# Antibody design against a yeast TPR protein

The target is the TPR repeat-containing protein associated with Hsp90, from Saccharomyces cerevisiae.

Target sequence (residues unprefixed): SQFEKQKEQGNSLFKQGLYREAVHCYDQLITAQPQNPVGYSNKAMALIKLGEYTQAIQMCQQGLRYTSTAEHVAIRSKLQYRLELAQGAVGSVQIPVVEVDELPEGYDRS

Starting antibody Fv (heavy chain H:, light chain L:, each numbered sequentially): VH: QVQLVQSGAEVKKPGASVKVSCKGSGYTIALHFQHWVRQAPGQRLEWIGEILALINYTKYNQKFKGRVTLTVDISASTAYMELSSLRSEDTAVYYCARPDFEELGLIWGQGTLVTVSS VL: DVVMTQSPLSLPVTPGEPASISCRSSQSLLDSDGDNLLNWYLQKPGQSPQLLIYGASNRASGVPDRFSGSGSGTDFTLKISRVEAEDVGVYYCMQQLRTPLTFGQGTKVEIK

Predicted structure:
């Protein structure tokens, strides 16, 4: 698919050390599928390589919001690992306020 | 090293509530999914729910519909499971657990026996 | 919900003999990367579950090589090549692909 082609293109750029270019490819994944955590996870790793840890944290937090569906539970470990890596580099934890209508699944209903 | 240490055994009467704690050390609790699982005598393990404090997210097994509340106290590095309107069939060992990213299994607390009897 | 079914439910074994436990899931446990999110646990009396195998076939740290896992998709097997007295307990398969996380009924392994 076009999504998989763009993902593989970004991953190839990442392996070559072309992290900024990889970020642009991963942004295309996020634009194409904004509720798919893969784009956020891949972008976070490229941002970590660029030393842009605050942005990487934000990508991990956003990606984790979309891991409540059965299709995306498996990617949680990648996002959490990258979050811990970026968080360790900046030394603080930011706990965002999340609005009810922005959590499509796994939202607390009690 | 990651450790999960739970509160001690509880004896409750039907209709009461119980709040089990799970203190996590060796990691930042807000950044990890915390799971709760129980095991009634002679029964299989049963998932109760999960919480991720970072994004204020919870999900509950529908079986417990409205009787369970999961919370995390970030400053105390402690997760809580509160179960209300207790029945005798809620007698079980209650476990907290979190995913392990190296071995992709769960890291478990030691368990908390909750006994519900009149 | 993903239903996990184990067999046998009871397995008396003479020490030194092999043991084999089957686990079947009602849905495929392959994730999008081709990994099987199936774990095996041993629960000894009075203890929390102890991870033996993750990803269907990977031994957890510290687990003896007499334990092995195999299978893919919906059918999985745990083998103990030579059962030792310390292996007594209840063995569970668990899927970690979808919530609710679900477990098999358990297989009680005991020395006869």
């Amino acid at each position: 698919s076009q999504f998989e082609k763009q993902k593989e293109q970004g991953n190839s750029l990442f392996k070559q050390g072309l992290y900024r270019e990889a970020v642009h490819c991963y942004d295309q994944l996020i634009t194409a599928q904004p509720q798919n955590p893969v784009g956020y996870s891949n972008k976070a790793m490229a941002l970590i390589k660029l030393g842009e840890y605050t942005q990487a944290i934000q990508m991990c937090q956003q990606g984790l919001r979309y891991t409540s569906t059965a299709e995306h539970v498996a990617i949680r470990s990648k996002l959490q690992y990258r979050l811990e890596l970026a968080q360790g580099a900046v030394g603080s934890v930011q706990i965002p306020v999340v609005e009810v209508d922005e959590l499509p699944e796994g939202y607390d209903r009690s | 090293q990651v450790q999960l240490v739970q509160s001690g055994a509880e004896v409750k009467k039907p209709g009461a509530s119980v709040k089990v704690s799970c203190k996590g050390s060796g990691y930042t609790i807000a950044l990890h999914f915390q799971h709760w699982v129980r095991q009634a005598p002679g029964q299989r393990l049963e998932w109760i729910g999960e919480i991720l404090a970072l994004i204020n997210y919870t999900k509950y097994n529908q079986k417990f519909k409205g009787r369970v509340t999961l919370t995390v106290d970030i400053s105390a590095s402690t997760a809580y499971m509160e179960l209300s309107s207790l029945r005798s069939e809620d007698t079980a060992v209650y476990y907290c657990a979190r995913p392990d990213f190296e071995e992709l299994g769960l890291i478990w607390g030691q368990g908390t026996l909750v006994t519900v009897s009149s | 919900d993903v239903v996990m079914t184990q067999s046998p439910l009871s397995l008396p074994v003479t020490p030194g003999e092999p043991a084999s436990i089957s686990c079947r899931s009602s849905q495929s446990l392959l994730d999008s990367d081709g990994d099987n999110l199936l774990n095996w646990y041993l629960q000894k009396p009075g203890q929390s579950p102890q991870l033996l195998i993750y990803g269907a076939s990977n031994r957890a740290s510290g687990v003896p090589d007499r334990f092995s896992g195999s299978g893919s998709g919906t059918d999985f097997t745990l083998k103990i090549s030579r059962v030792e007295a310390e292996d007594v307990g209840v063995y569970y398969c668990m899927q970690q692909l979808r919530t609710p996380l679900t477990f098999g009924q358990g297989t009680k392994v005991e020395i006869k």

All structures and binding changes here are computed rather than measured, reflecting how a structure prediction model judges each variant's interface.

## Design 1

H:A30R and H:L31I together are predicted to leave binding about the same. H:Ile31 keeps the leucine's backbone hydrogen bond to Gln80 and its contact with Leu83, and adds packing on Glu84, while H:His32 loses its hydrogen bond to Glu84. H:Arg30 only grazes Gln61 and Gln87. The starting antibody remains the incumbent, the best design so far.

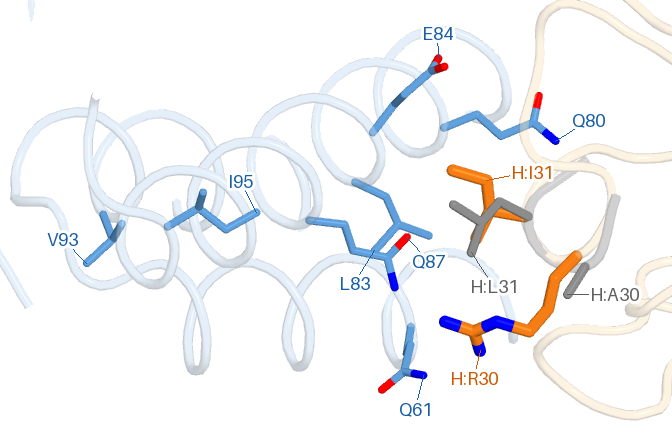
H:L31I and H:A30R near Gln80, Leu83 and Glu84, with old side chains gray, new ones orange and target residues blue. In every panel, a dashed line is a polar contact in that particular model; a bond that most other predictions lack is treated as absent in the text.

## Design 2

Pairing H:F33Y with L:L97F is predicted to make little difference to binding. H:Tyr33 preserves the ring's packing on Arg76 and Gln80 and adds a hydrogen bond to Thr67. L:Phe97 rests against His72, where the leucine had only faint target contacts. Lost packing of H:Ile55 on Leu64 and H:Phe101 on Ser77 may offset these gains. Neither edit is kept.

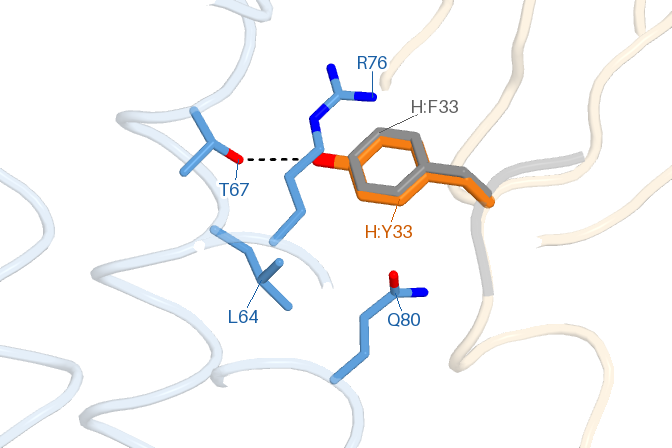
H:F33Y beside target residues Leu64, Thr67, Arg76 and Gln80.

## Design 3

The combination H:L31I, H:F33W, H:F101Y and H:L104N is predicted to weaken binding. The antibody cannot be placed reliably, so there are no new contacts to interpret. Tryptophan may be too bulky where H:Phe33 meets Arg76 and Gln80, but four simultaneous edits leave that a guess. The incumbent stands.

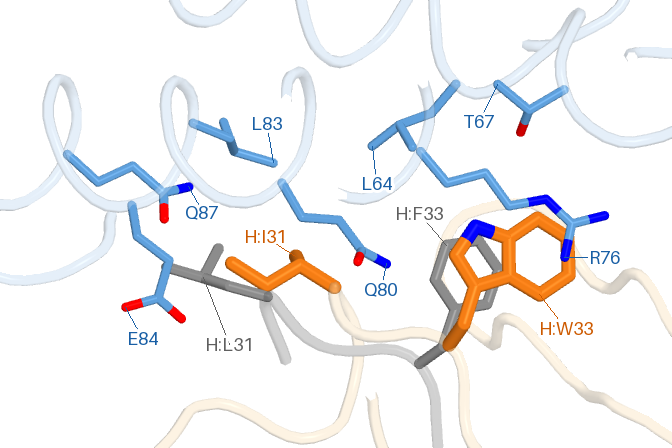
H:L31I and H:F33W with target residues Arg76, Gln80 and Leu83.

## Design 4

H:L54F, H:L104N, L:Q96V and L:T99I are predicted to improve binding. In CDR-H2, H:Leu54 packs only on Gln61, whereas H:Phe54 also reaches Ile57, Leu83 and Pro96, a nonpolar patch suited to a broad ring. In CDR-L3, L:Ile99 packs on Val73, replacing a threonine without lasting contact. H:Asn104 and L:Val96, like their predecessors, merely brush the target.

The added hydrophobic packing plausibly explains the gain, though no edit is isolated. All four pass into the new incumbent.

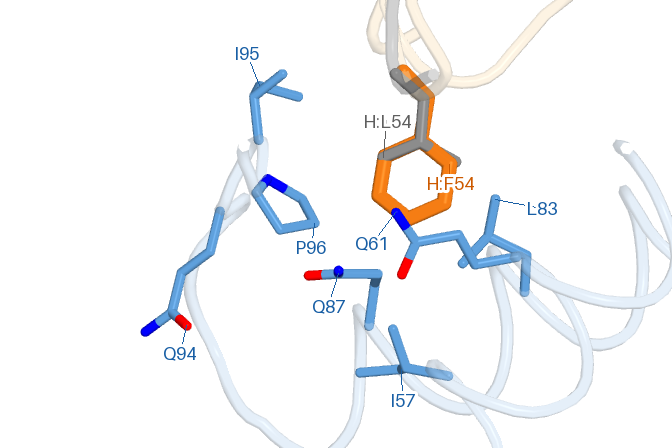
H:L54F among target residues Ile57, Gln61, Leu83 and Pro96.

## Design 5

Introducing H:T28N, H:F54Y, H:Y57S and L:L97F is predicted to impair binding severely. H:Tyr57 packs on Ser68, Gly106 and Tyr107 and hydrogen bonds to Arg76, and the short serine loses all of this. H:Tyr54 trades Pro96 for a hydrogen bond to Gln87, H:Asn28 gives up Val93, and L:Phe97 meets Glu71.

The antibody also shifts, breaking the salt bridge from L:Asp33 to Lys78. Several losses probably add up, and the edits are dropped.

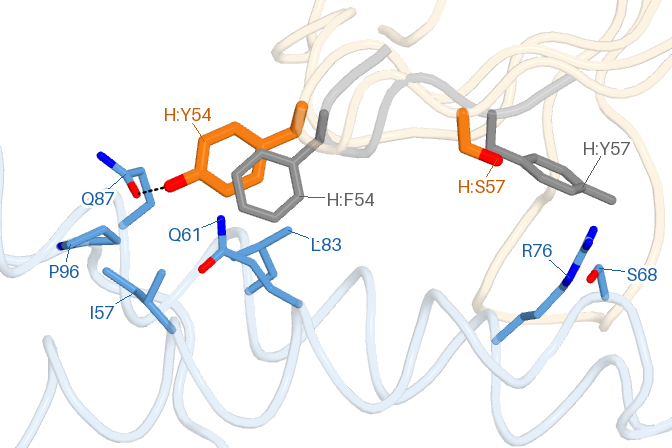
H:F54Y and H:Y57S with target residues Gln61, Ser68, Arg76 and Gln87.

## Design 6

H:P99F with L:L97F is predicted to diminish binding. Both positions gain contacts: H:Phe99 packs on Val73, while L:Phe97 meets His72 and forms a backbone-to-backbone hydrogen bond with Val73. However, the antibody moves, separating L:Ile99 from Val73, L:Leu37 from Ala74 and H:Ile55 from Arg65. L:Asp33 also approaches the like-charged Glu105. These costs seem to outweigh the gains, and the incumbent is unchanged.

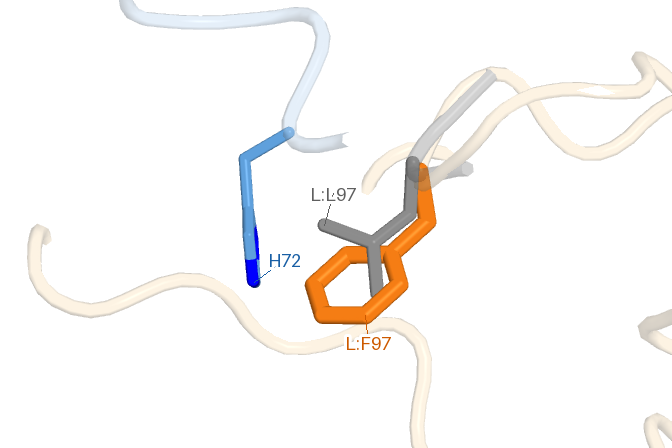
L:L97F beside target His72, with the old binder laid onto the new pose.

## Design 7

Together, H:Y57S, H:F101Y, L:L97F and L:R98S are predicted to weaken binding. Serine again forfeits the contacts of H:Tyr57, and the shifted pose again lacks the salt bridge to Lys78. H:Tyr101 exchanges Gln80 for Val97. Both new light-chain residues settle on Ala70, and the contact of L:Arg98 with Glu71 disappears. The parallel with design 5 casts suspicion on H:Y57S, and nothing carries forward.

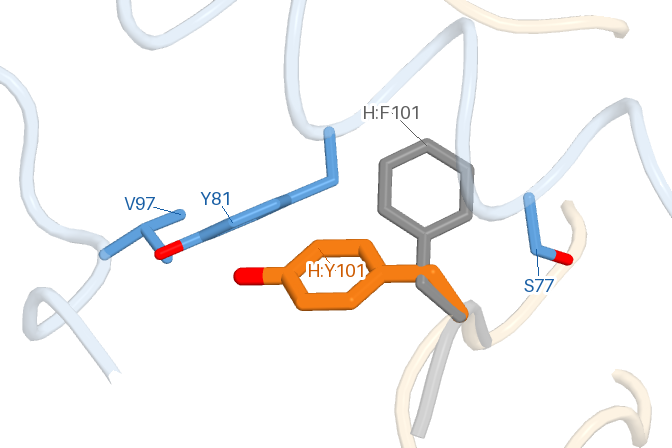
H:F101Y near target Ser77, Tyr81 and Val97, with the old binder superposed on the new pose.

## Design 8

H:F33Y, H:F101Y, H:E102R and L:L37F are predicted to boost binding slightly. H:Tyr33 keeps Arg76 and exchanges packing on Leu64 and Gln80 for hydrogen bonds to Thr67 and the Ser68 backbone. H:Tyr101 retains Ser77 and Tyr81, L:Phe37 retains Ala74, and H:Arg102 just skims Tyr81.

In the altered pose, the unedited H:Arg98 forms a salt bridge with Glu84, although H:His32 loses its hydrogen bond there. A more positive CDR-H3 may suit this acidic spot. This design becomes the incumbent.

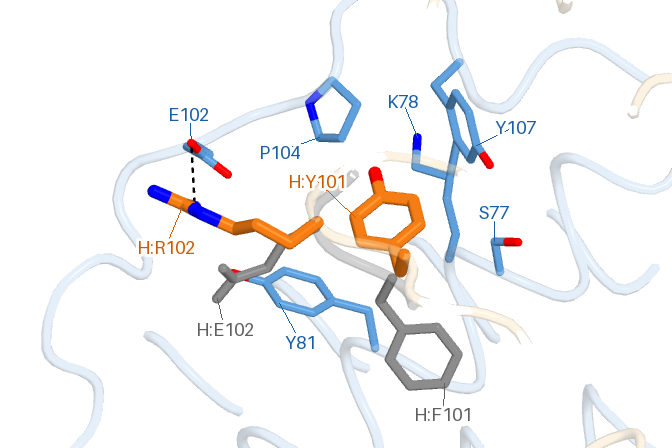
H:F101Y and H:E102R near target Ser77, Lys78 and Tyr81, with the old binder overlaid on the new pose.

## Design 9

The set H:T28N, H:F54L, L:L97F and L:R98G is predicted to impair binding. Glycine removes the salt bridge from L:Arg98 to Glu71 and its packing on His72. L:Phe97 loses the leucine's His72 contact and backbone bond to Val73, and L:Ile99 leaves Val73 too. H:Leu54 keeps Gln61 and swaps Arg65 for Leu64, while H:Asn28 stays peripheral. A loosened CDR-L3 is a likely contributor, and the incumbent holds.

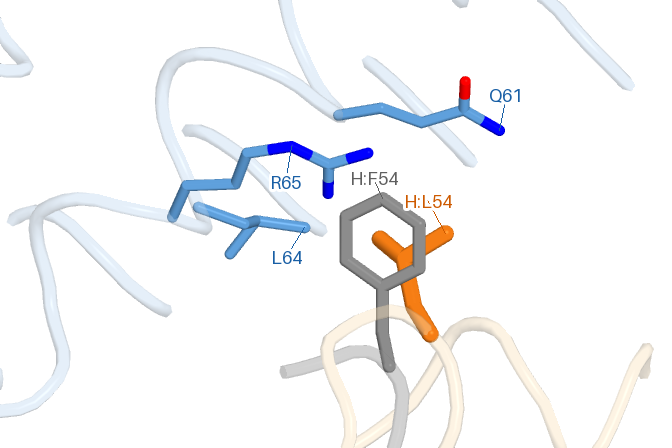
H:F54L beside target residues Gln61, Leu64 and Arg65.

## Design 10

H:Y33D, H:R98H, H:Y101R and L:D33Y are predicted to diminish binding greatly. No dependable pose emerges, so only the old contacts offer clues. Charged side chains replace two rings that pack on Arg76, Ser77 and Tyr81, and mostly neutral histidine is a poor substitute for arginine opposite Glu84. Any of these could matter, and all four edits are discarded.

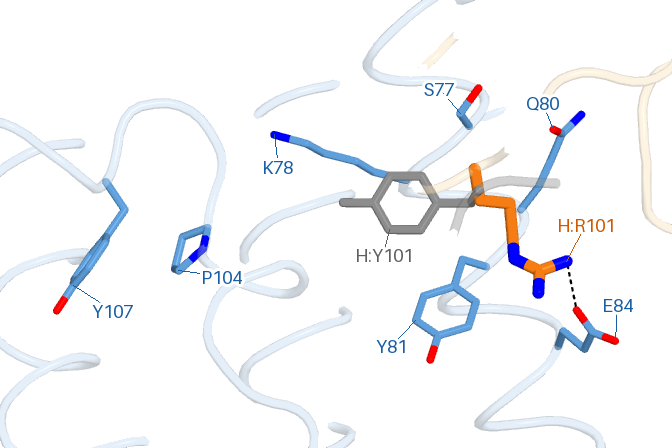
H:Y101R with target residues Ser77, Lys78, Tyr81 and Glu84.

## Design 11

Combining H:Y57S and L:R98G is predicted to weaken binding. H:Ser57 scarcely reaches Ser68, on which the tyrosine packs. L:Gly98 gives up the Glu71 salt bridge and His72 contact, and L:Ile99 comes off Val73. New hydrogen bonds from H:His32, H:Lys59 and H:Arg102 apparently fail to compensate for removing two large side chains. The incumbent stays.

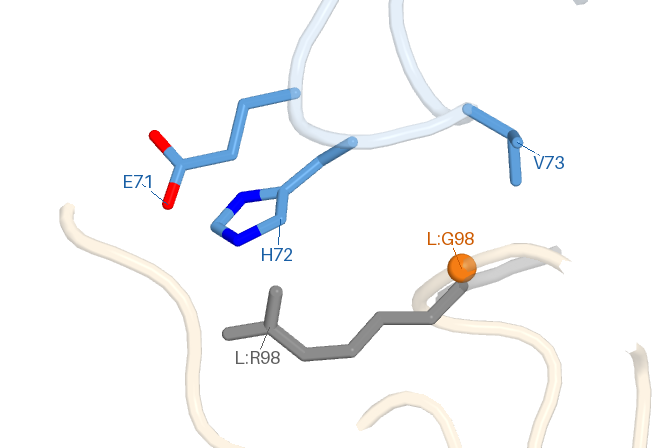
L:R98G near target residues Glu71, His72 and Val73.

## Design 12

H:P99F plus L:R98G is predicted to strengthen binding slightly. H:Phe99 packs on Val73, where proline has no stable contact, while L:Gly98 sacrifices the Glu71 salt bridge. As the antibody resettles, H:Phe54 regains Leu83, and H:Tyr33 trades its bonds to Thr67 and Ser68 for one to Arg76 and packing on Gln80.

Both edits enter the incumbent. Each has appeared in a losing design, so their effects probably depend on the surrounding residues.

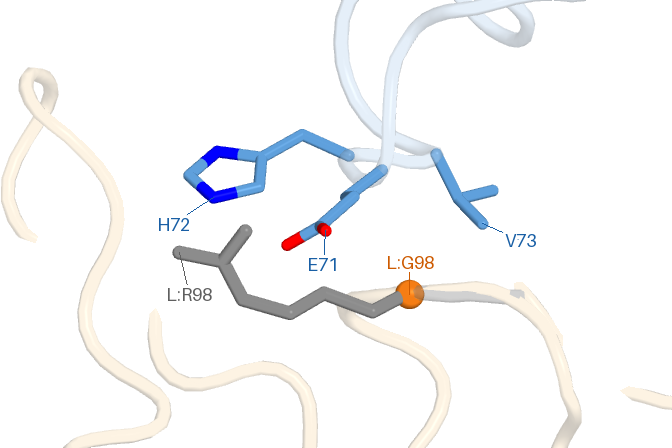
L:R98G near target Glu71, His72 and Val73, with the old binder laid onto the new pose.

## Design 13

H:N56S, H:T58N, H:N104T and L:G98Q are predicted to diminish binding. Two hydrogen bonds disappear, from H:Asn56 to Ser110 and from H:Asn104 to Ser77, perhaps because serine and threonine have shorter reach. H:Asn58 stays marginal and L:Gln98 gains Ala70. In the shifted pose, H:Phe99 loses Val73 and L:Leu97 loses its hold on His72 and Val73. New bonds to Arg109 and Ser110 seem insufficient, and the edits are dropped.

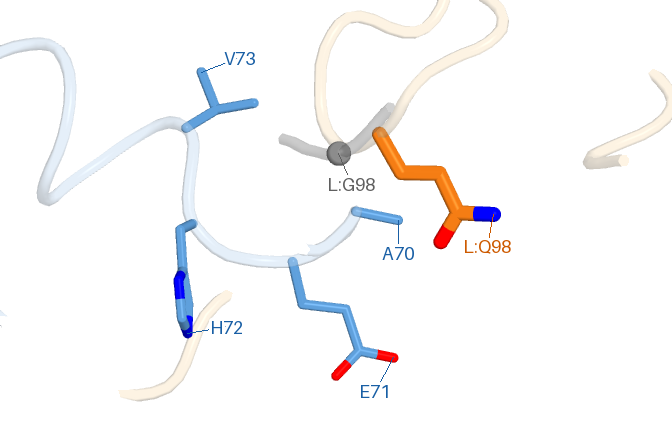
L:G98Q beside target residues Ala70, Glu71, His72 and Val73.

## Design 14

The pair H:Y101N and H:R102H is predicted to impair binding. H:Asn101 preserves most of the tyrosine's contacts, including the hydrogen bond to Glu84, but no longer packs on that residue. H:His102 loses the arginine's faint Glu84 contact. The pose changes, costing H:Leu31 its bond to Gln80 and H:Tyr33 its bond to Arg76. A ring may seat this helix better than a small amide does. The incumbent remains.

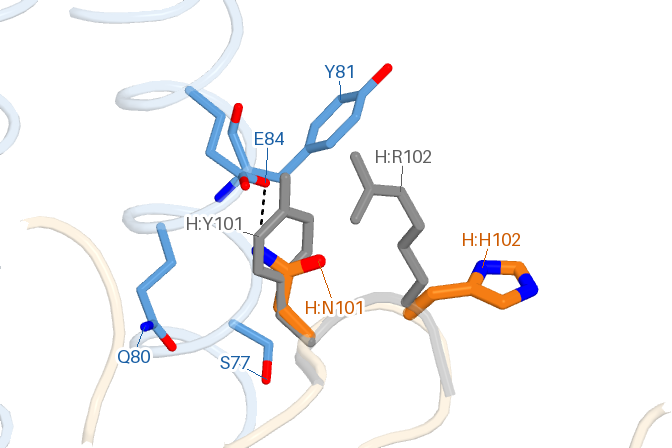
H:Y101N and H:R102H with target residues Ser77, Gln80, Tyr81 and Glu84.

## Design 15

H:Y33D, H:N56T, H:Y101S and L:F37N are predicted to weaken binding sharply. The modelled complex is too uncertain to supply contacts. The edits remove three rings that together cover Leu64, Ala74, Arg76, Ser77, Gln80, Tyr81 and Glu84, along with the asparagine bonded to Ser110. Small polar replacements probably cannot fill that space, and none is kept.

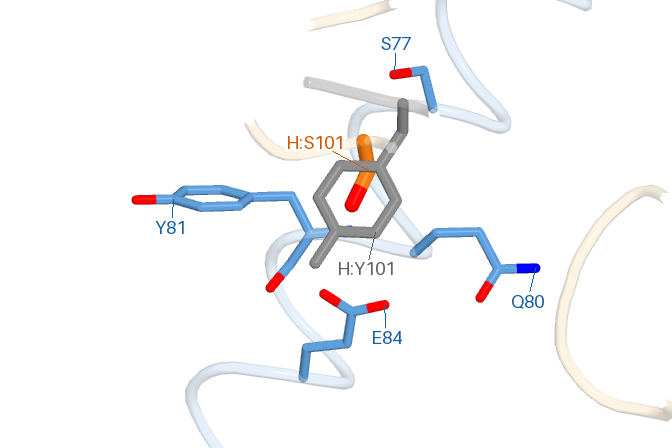
H:Y101S near target residues Ser77, Gln80, Tyr81 and Glu84.

## Design 16

H:L31I and L:L97F are predicted to improve binding. H:Ile31 keeps the backbone bond to Gln80 and packing on Leu83, exchanging Gln87 for Glu84. L:Phe97 keeps the backbone bond with Val73 but loses the leucine's packing on His72. These modest changes do not explain the gain, and neither edit features in an earlier improvement. Both are carried forward.

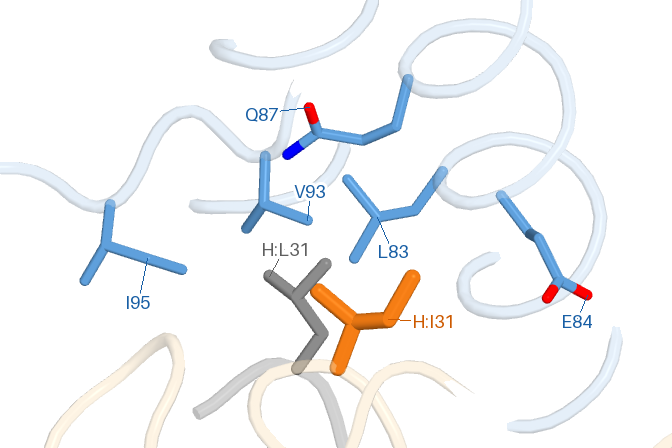
H:L31I beside target residues Leu83, Glu84 and Gln87.

## The final design

Design 16 is the overall best and is predicted to bind far better than the starting antibody. It accumulates the edits of designs 4, 8, 12 and 16.

Final sequence: VH: QVQLVQSGAEVKKPGASVKVSCKGSGYTIAIHYQHWVRQAPGQRLEWIGEILAFINYTKYNQKFKGRVTLTVDISASTAYMELSSLRSEDTAVYYCARFDYRENGLIWGQGTLVTVSS VL: DVVMTQSPLSLPVTPGEPASISCRSSQSLLDSDGDNFLNWYLQKPGQSPQLLIYGASNRASGVPDRFSGSGSGTDFTLKISRVEAEDVGVYYCMQVFGIPLTFGQGTKVEIK

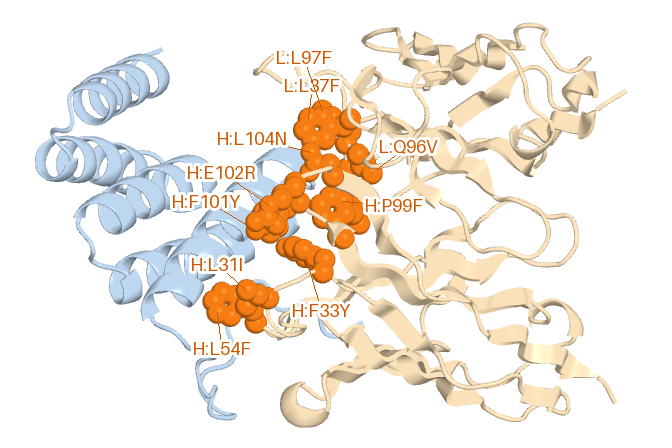
The whole final complex, with the target pale blue, the binder pale orange and side chains that differ from the start as orange spheres.

## What this target wants from a binder

The predictions favor aromatic and hydrophobic side chains laid along the target's helices, although grouped edits make each assignment an inference. H:Phe54 covers the patch around Ile57, Leu64 and Leu83, with H:Ile55 alongside. H:Tyr33 lies on Leu64, Arg76 and Gln80, H:Tyr57 on Ser68, and H:Tyr101 along the helix face from Ser77 to Glu84. H:Phe99, L:Ile99 and L:Phe37 supply nonpolar surface around Val73 and Ala74.

Around this packing, the favored design matches charges: H:Glu50 with Arg76, L:Asp33 with Lys78 and H:Arg102 with Glu84. Hydrogen bonds join H:His32 to Glu84 and H:Asn104 to Ser77, and the backbones of H:Ile31 and L:Phe97 to Gln80 and Val73 respectively.

The predictions disfavor designs that shrink H:Tyr57 to serine, put aspartate or possibly tryptophan in place of H:Tyr33, or replace H:Tyr101 with a small polar or charged residue. H:P99F, L:L97F and L:R98G appear in both gains and losses, so they are best judged together with their neighbors.